# Designing a minibinder for a molybdopterin converting factor small subunit

Target, from Bacteroidota (possibly a single domain): MKKILLLFFALLNFATCRGQSAYVILKDKETITDLITIYKVLPESSTTTELSEAELDLVKKASIEYIKDFNTAISEEFRKRGERKKYAKMYQIENLSNYKIQYVPYLNGKGEKEIWINGFCNDFDKDWRRELIHVFDGGNCYFTIRLNLTTGERLGIGTNGYA

Starting binder: HLFFFFFYQFSDKAKIVIIFIIFEYGLSEDDKEKLGEALRELLRENGGNFSSLEELEALEEFVRSFAENR

Computed backbone of the complex, before any changes:
Amino acid sequence: MKKILLLFFALLNFATCRGQSAYVILKDKETITDLITIYKVLPESSTTTELSEAELDLVKKASIEYIKDFNTAISEEFRKRGERKKYAKMYQIENLSNYKIQYVPYLNGKGEKEIWINGFCNDFDKDWRRELIHVFDGGNCYFTIRLNLTTGERLGIGTNGYA
Amino acid sequence: HLFFFFFYQFSDKAKIVIIFIIFEYGLSEDDKEKLGEALRELLRENGGNFSSLEELEALEEFVRSFAENR
Repeated sequence: MKKILLLFFALLNFATCRGQSAYVILKDKETITDLITIYKVLPESSTTTELSEAELDLVKKASIEYIKDFNTAISEEFRKRGERKKYAKMYQIENLSNYKIQYVPYLNGKGEKEIWINGFCNDFDKDWRRELIHVFDGGNCYFTIRLNLTTGERLGIGTNGYA
Repeated sequence: HLFFFFFYQFSDKAKIVIIFIIFEYGLSEDDKEKLGEALRELLRENGGNFSSLEELEALEEFVRSFAENR
């Protein structure tokens, strides 16, 4: 009884986690500085801010819809050009549960809250909960998204290239 | 990693066009790095992120020509 109940509980927890990604919120000044100076994806005017639980929920919903539209656009482009579906998949962001996600909130030069989202399937055994994972290849194992939470504007989405 | 930095400055539609041409021609990492430099010049000259239909058509012609002449 007890072992069967524990196995069921473990299986239930596995099933509920399958649709969610492990994540961290990185909001320290060093992270923002690296995104400005090393990654060069944020404007120099970018500053630190907080991300509330409600804001994170909105970000998750908005990013899912953005990914869906991105994947659709890639499928459409490949289909229009007579290419097989499997080749489009190399550039699509699918099965979000396979990704670890770093959410980085910041303020832009107008004081609007934006978020940089970094998704990856391989952390190279780095402490990704404390340090940015920054890789320039690896294809769709790595994706980034930028959103303006204040205005609702989509600022950009993409996957890395293949080496 | 010039390609990474300048590729992500384009509109989403422009990125998809670039992605397809990289796939179609099988551009190497060295080719992509050279493309990154060319993309930097293109962005500077255009002054925008290539979101209009006319801009997307010009971008495709540019990147395809690069890939054919690499």

The target site combines a largely aromatic helical surface, including Y66, F70, F78, Y87 and Y91, with a strand at 156–159 and neighbouring loops. All structures and binding effects here are model predictions, not experimental findings. Each round modifies the reference, the best design so far.

## Round 1

Problem: Binder F5 rests on target Y39 and F136, K15 hydrogen-bonds to target I157's backbone, and E29 grazes target A163. Does F5L+K15P+E29K bind worse than the reference?

Solution: Yes, far worse in the prediction, with no reliable pose. Proline may disrupt helix 2, though the three effects cannot be separated.

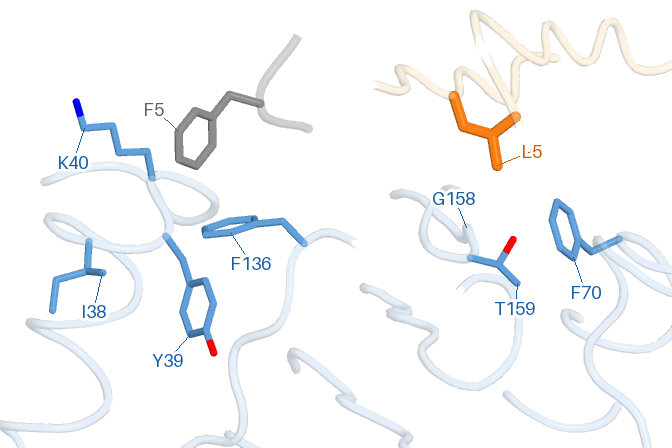
F5L overlaid on the reference pose near target Y39 and F136, with the old side chain gray, the new orange and target residues blue. These views use one predicted model apiece and draw its polar contacts as dashes; a bond that most other predictions lack is treated as absent in the text.

## Round 2

Problem: Binder F4 contacts target F136, while F23 nestles among target F78, E83, Y87 and Y91. Is F4R+F23L worth making?

Solution: Probably not; predicted binding falls sharply and placement becomes uncertain. Losing two rings that meet aromatic partners is a plausible cause.

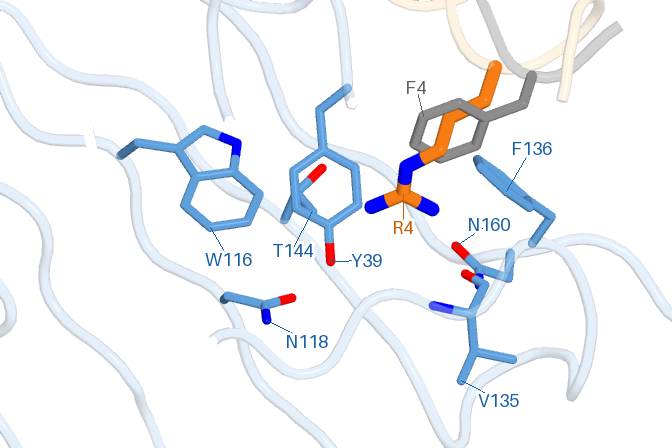
F4R overlaid on the reference pose near target V135 and F136.

## Round 3

Problem: Binder F5 meets target Y39 and F136, K32 hydrogen-bonds to target Y162's backbone, and E60 pairs with target R81. Would F5Y+K32M+E60L bind more weakly or more strongly?

Solution: Much more weakly, the model predicts, finding no dependable pose. Methionine and leucine cannot make those polar links, which may contribute.

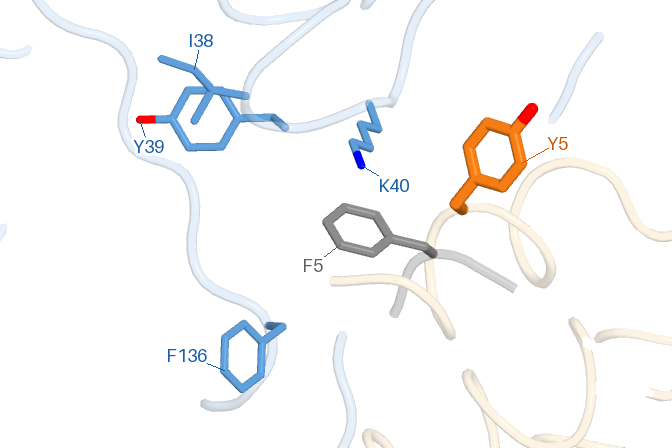
F5Y beside target Y39 and F136.

## Round 4

Problem: Binder F4 touches target F136, F7 brushes target T159, and F23 occupies the pocket around target F78. Up, down or flat after F4W+F7Q+F23M?

Solution: Far down in the prediction, with the complex unresolved. Flexible methionine may replace a flat ring poorly, but either helix 1 substitution could also matter.

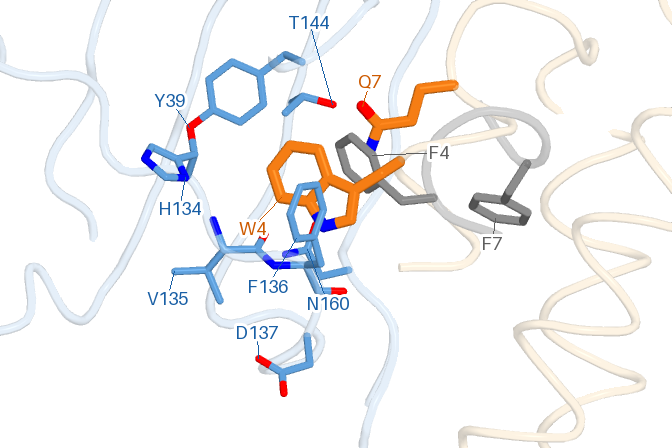
F4W+F7Q overlaid on the reference pose near target H134, F136 and N160.

## Round 5

Problem: Binder K15 bonds to target I157's backbone, I16 lies against target F70, A73, I74 and E77, and R64 sits near like-charged target R81. Is K15I+I16V+R64P worse?

Solution: Yes, predicted binding is much worse, without a trustworthy pose. A lost hydrogen bond, a smaller side chain and a helical proline could outweigh any relief from repulsion.

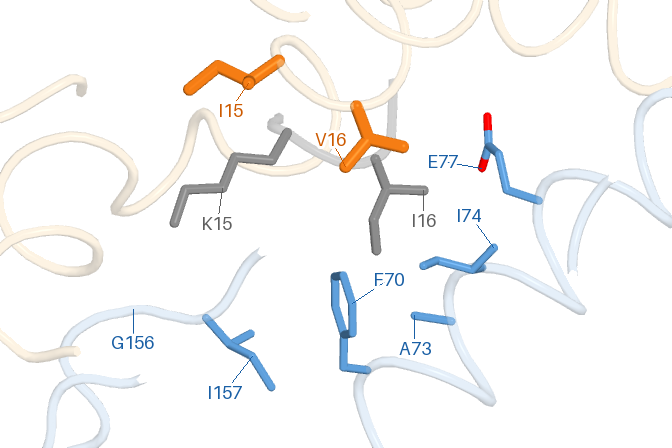
I16V+K15I overlaid on the reference pose near target F70, I74 and I157.

## Round 6

Problem: Binder F5 contacts target Y39 and F136; F20 and F23 both meet target F78 and E83. Is F5Q+F20L+F23M worthwhile?

Solution: Probably not; a large loss is predicted, and docking is uncertain. Removing three rings likely sacrifices too much packing surface.

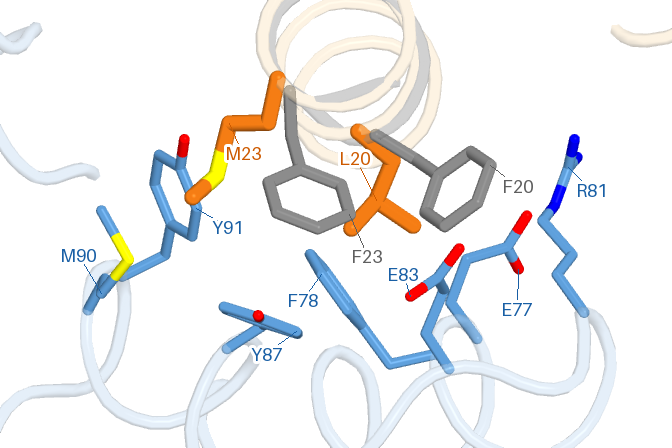
F23M+F20L overlaid on the reference pose near target F78, R81 and Y91.

## Round 7

Problem: Binder I19 and F23 both touch target Y91, while V63 has no lasting target contact. Weaker or stronger with I19L+F23K+V63L?

Solution: Much weaker, as modelled, with no credible placement. Charged lysine in a largely aromatic pocket is a suspect, although untested alone.

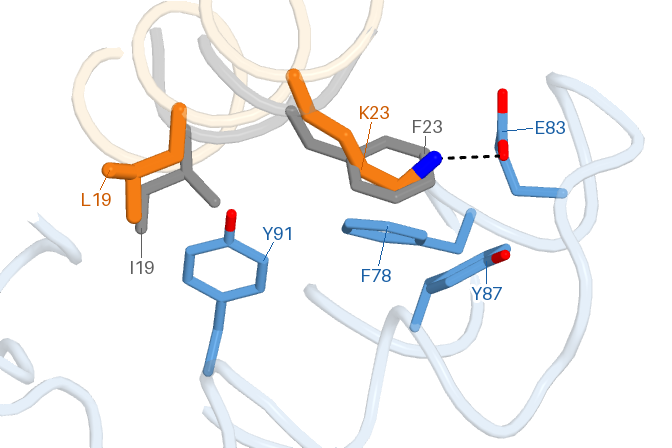
F23K+I19L beside target F78, Y87 and Y91.

## Round 8

Problem: Binder D12 hydrogen-bonds to target Y66 and the backbone of I157; binder E29 skims target A163. Up, down or flat after D12G+E29Q?

Solution: Steeply down, by prediction, and no pose is convincing. Glycine removes the bonding side chain and favors helices poorly, making it the likelier cause.

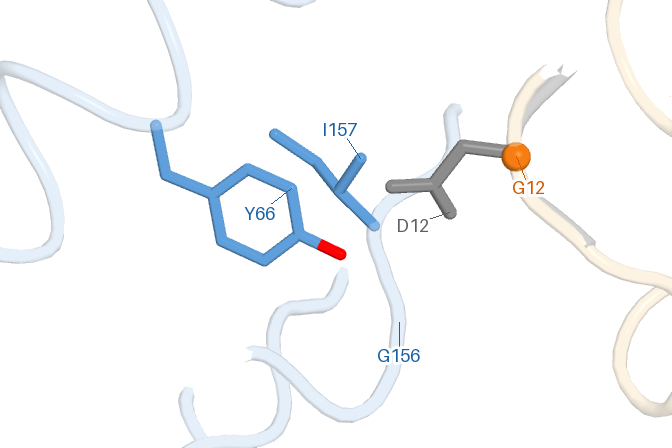
D12G overlaid on the reference pose near target Y66 and I157.

## Round 9

Problem: Neither binder F3 nor E24 touches the target consistently. Does F3L+E24K bind worse?

Solution: No, it is predicted to bind far better and becomes the reference. Binder L3, F4, F7 and I22 now gather against target Y162, while K24 has no stable contact. Enclosing that tyrosine may explain the gain, but neither substitution can claim it alone.

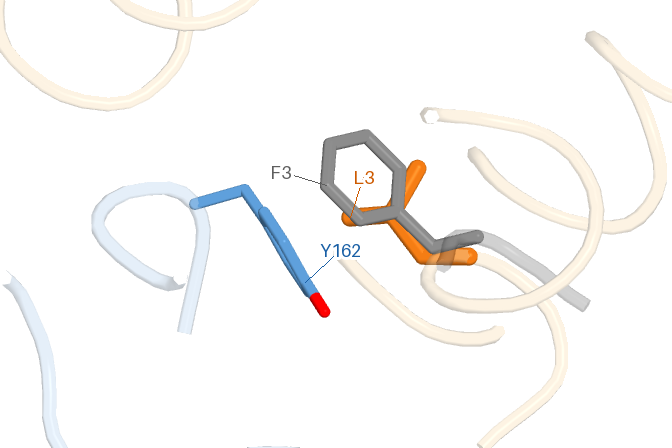
F3L beside target Y162.

## Round 10

Problem: Binder H1 leans on target F136, and F23 fills the pocket around target F78. Is H1M+F23D worth trying?

Solution: Probably not; predicted binding falls. The pose shifts, and M1 only grazes target F136. D23 hydrogen-bonds to target Y91 and Y162's backbone, but binder L3, F4 and F7 leave Y162. The new bonds apparently cannot repay the lost packing.

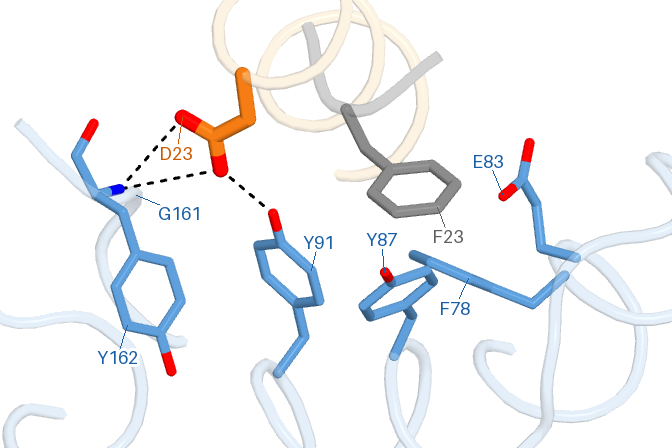
F23D among target F78, Y91 and Y162.

## Round 11

Problem: Binder I16 covers target F70, A73, I74 and E77, and F23 meets target F78, E83, Y87 and Y91. Weaker or stronger with I16M+F23N?

Solution: Far weaker, the model suggests, with no settled pose. Small, polar asparagine probably underfills the pocket; methionine's share is unknown.

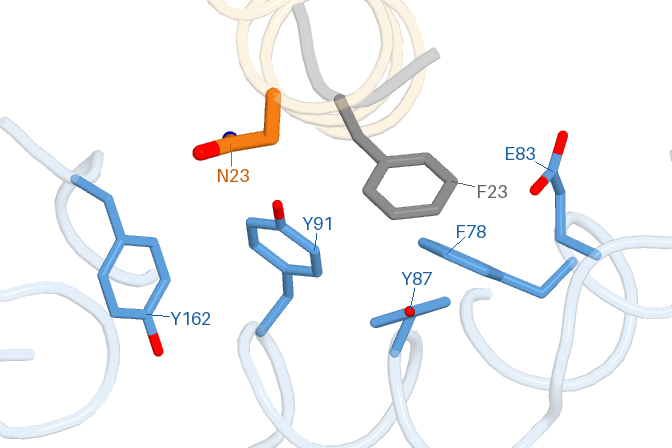
F23N near target F78, Y87 and Y91.

## Round 12

Problem: Binder F20 contacts target F78, R81 and E83, and I22 contacts target Y162. Up, down or flat after F20W+I22L?

Solution: Down, in the prediction. W20 keeps target F78 and R81 but loses E83. Binder L22, L3, F4 and F7 all lack contact with target Y162, suggesting that this cluster is sensitive to side-chain shape.

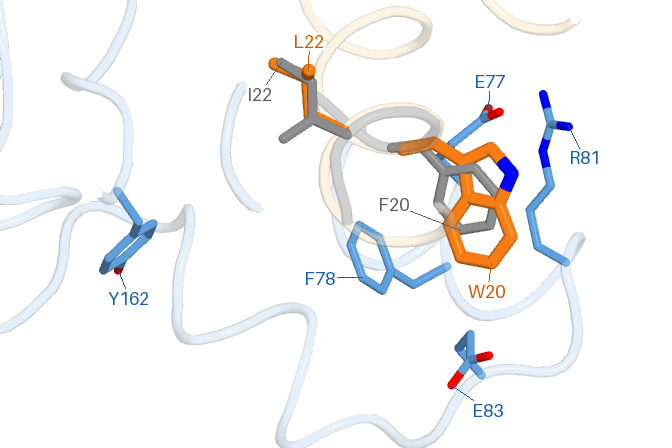
F20W+I22L near target F78, R81 and Y162.

## Round 13

Problem: Binder F7 and Y8 touch target Y162, Y8 also hydrogen-bonds to target T159 and N160, and I16 covers the patch around target I74. Is F7Y+Y8F+I16T worse?

Solution: Yes, much worse by prediction, without a reliable complex. Removing Y8's hydroxyl and making position 16 polar are both plausible costs.

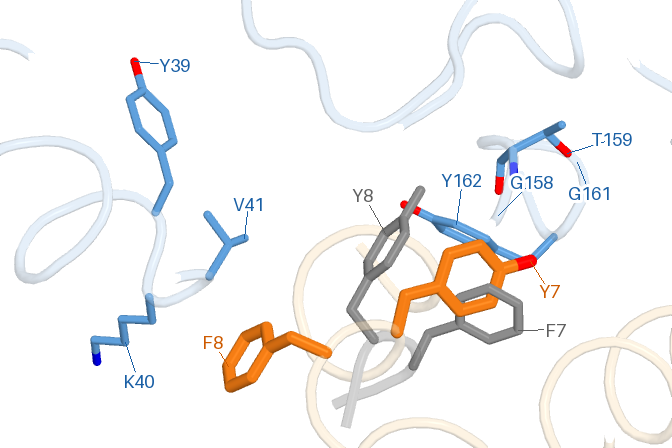
Y8F+F7Y overlaid on the reference pose near target G158, T159 and Y162.

## Round 14

Problem: Binder F4 touches target H134, F136 and Y162, V17 has no regular contact, and F23 sits among target F78, E83, Y87 and Y91. Is F4H+V17I+F23W worth making?

Solution: Probably yes; a gain is predicted, and this becomes the reference. H4 loses target H134 but keeps F136 and Y162, adding a hydrogen bond to the latter. I17 brushes target E77 and R81, and W23 retains all four partners. The extra bond and broader ring may both help.

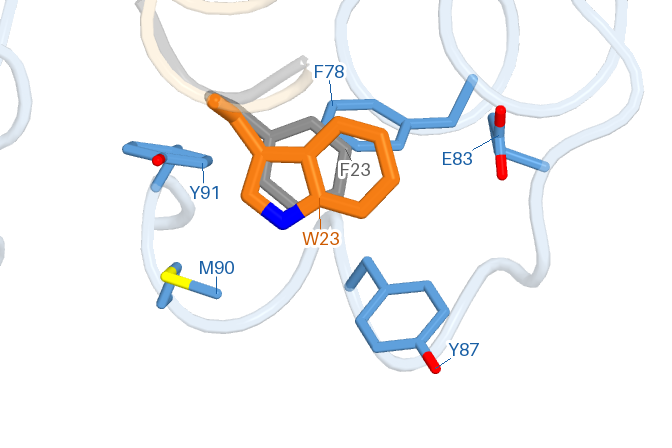
F23W among target F78, E83, Y87 and Y91.

## Round 15

Problem: Binder H1 rests on target F136, and I19 on target Y91. Weaker or stronger with H1M+I19N?

Solution: Weaker, according to the model. Both contacts survive, but binder L3 and H4 detach from target Y162, and binder E60 approaches like-charged target E77. These indirect changes may account for the decline.

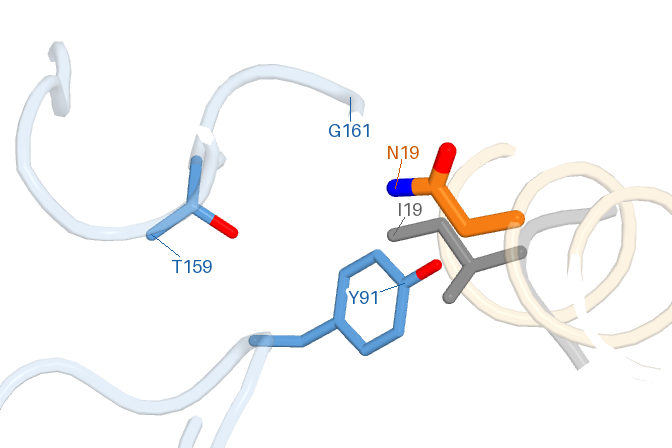
I19N beside target Y91.

## Round 16

Problem: Binder H1 meets target F136, E29 grazes target A163, and L42 has no consistent target contact. Up, down or flat after H1M+E29F+L42F?

Solution: Predicted binding goes down. M1 keeps target F136, neither new ring engages the target, and binder L3 and H4 again lose target Y162. All three H1M variants lose packing there, which casts suspicion on it without isolating it.

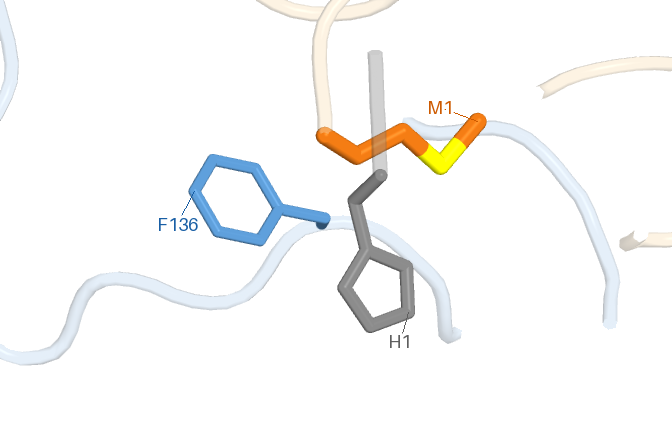
H1M beside target F136.

## Round 17

Problem: Binder F5 touches target F136, I16 meets target F70, A73, I74 and E77, and E29 skims target A163. Is F5M+I16Y+E29F worse?

Solution: Yes, far worse as computed. Y16 keeps its partners, but M5 merely brushes target K40, F29 makes no lasting contact, and binder L3 and H4 lose target Y162. Helix 1 seems less well anchored.

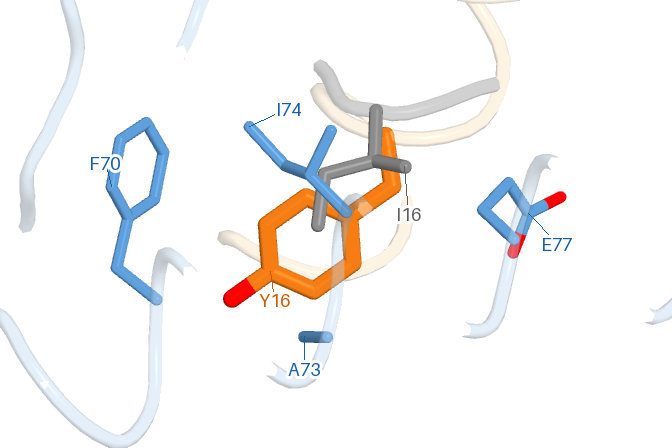
I16Y against target F70, A73, I74 and E77.

## Round 18

Problem: Binder L3 and Y8 contact target Y162, Y8 bonds to target T159 and N160, and W23 fills the pocket around target F78. Is L3F+Y8L+W23N worthwhile?

Solution: Probably not; predicted binding drops heavily. F3 disengages, L8 only grazes target T144, and N23 keeps just target Y87 and Y91. Binder H4 and F7 also leave target Y162, so both regions probably suffer.

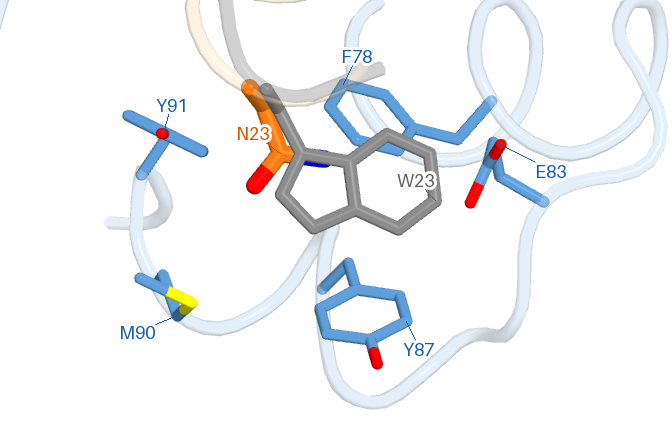
W23N near target F78, Y87 and Y91.

## What the target wants

The best design, from round 14, carries F3L+F4H+V17I+F23W+E24K and is predicted to bind far better than the start, with a confidently modelled interface.

Final binder: HLLHFFFYQFSDKAKIIIIFIIWKYGLSEDDKEKLGEALRELLRENGGNFSSLEELEALEEFVRSFAENR

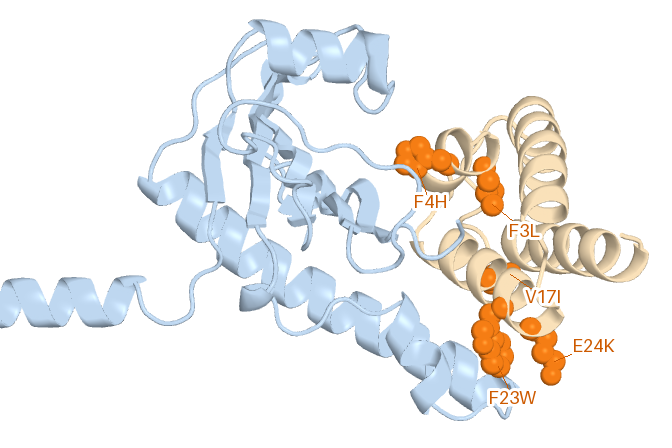
The final complex, with the target pale blue, the binder pale orange and substituted side chains as orange spheres.

The predictions favor surrounding target Y162 with binder L3, H4, F7, Y8 and I22, while H1, H4 and F5 cover target F136. Along helix 2, they favor branched, nonpolar I16 against target F70 and I74, I19 against target Y91, and aromatic rings at 20 and 23 around target F78, with tryptophan at 23 in the best design.

Polar side chains complete the modelled interface. Binder Y8, D12, K15 and K32 hydrogen-bond to the target backbone, and binder K24 and E60 form salt bridges with target E83 and R81 respectively.

Because substitutions always come in groups, individual preferences remain inferences. The predictions argue against nonaromatic residues at binder position 23, proline or glycine in the helices, removing hydrogen-bonding groups at 8 and 12, and changes that pull helix 1 away from target Y162.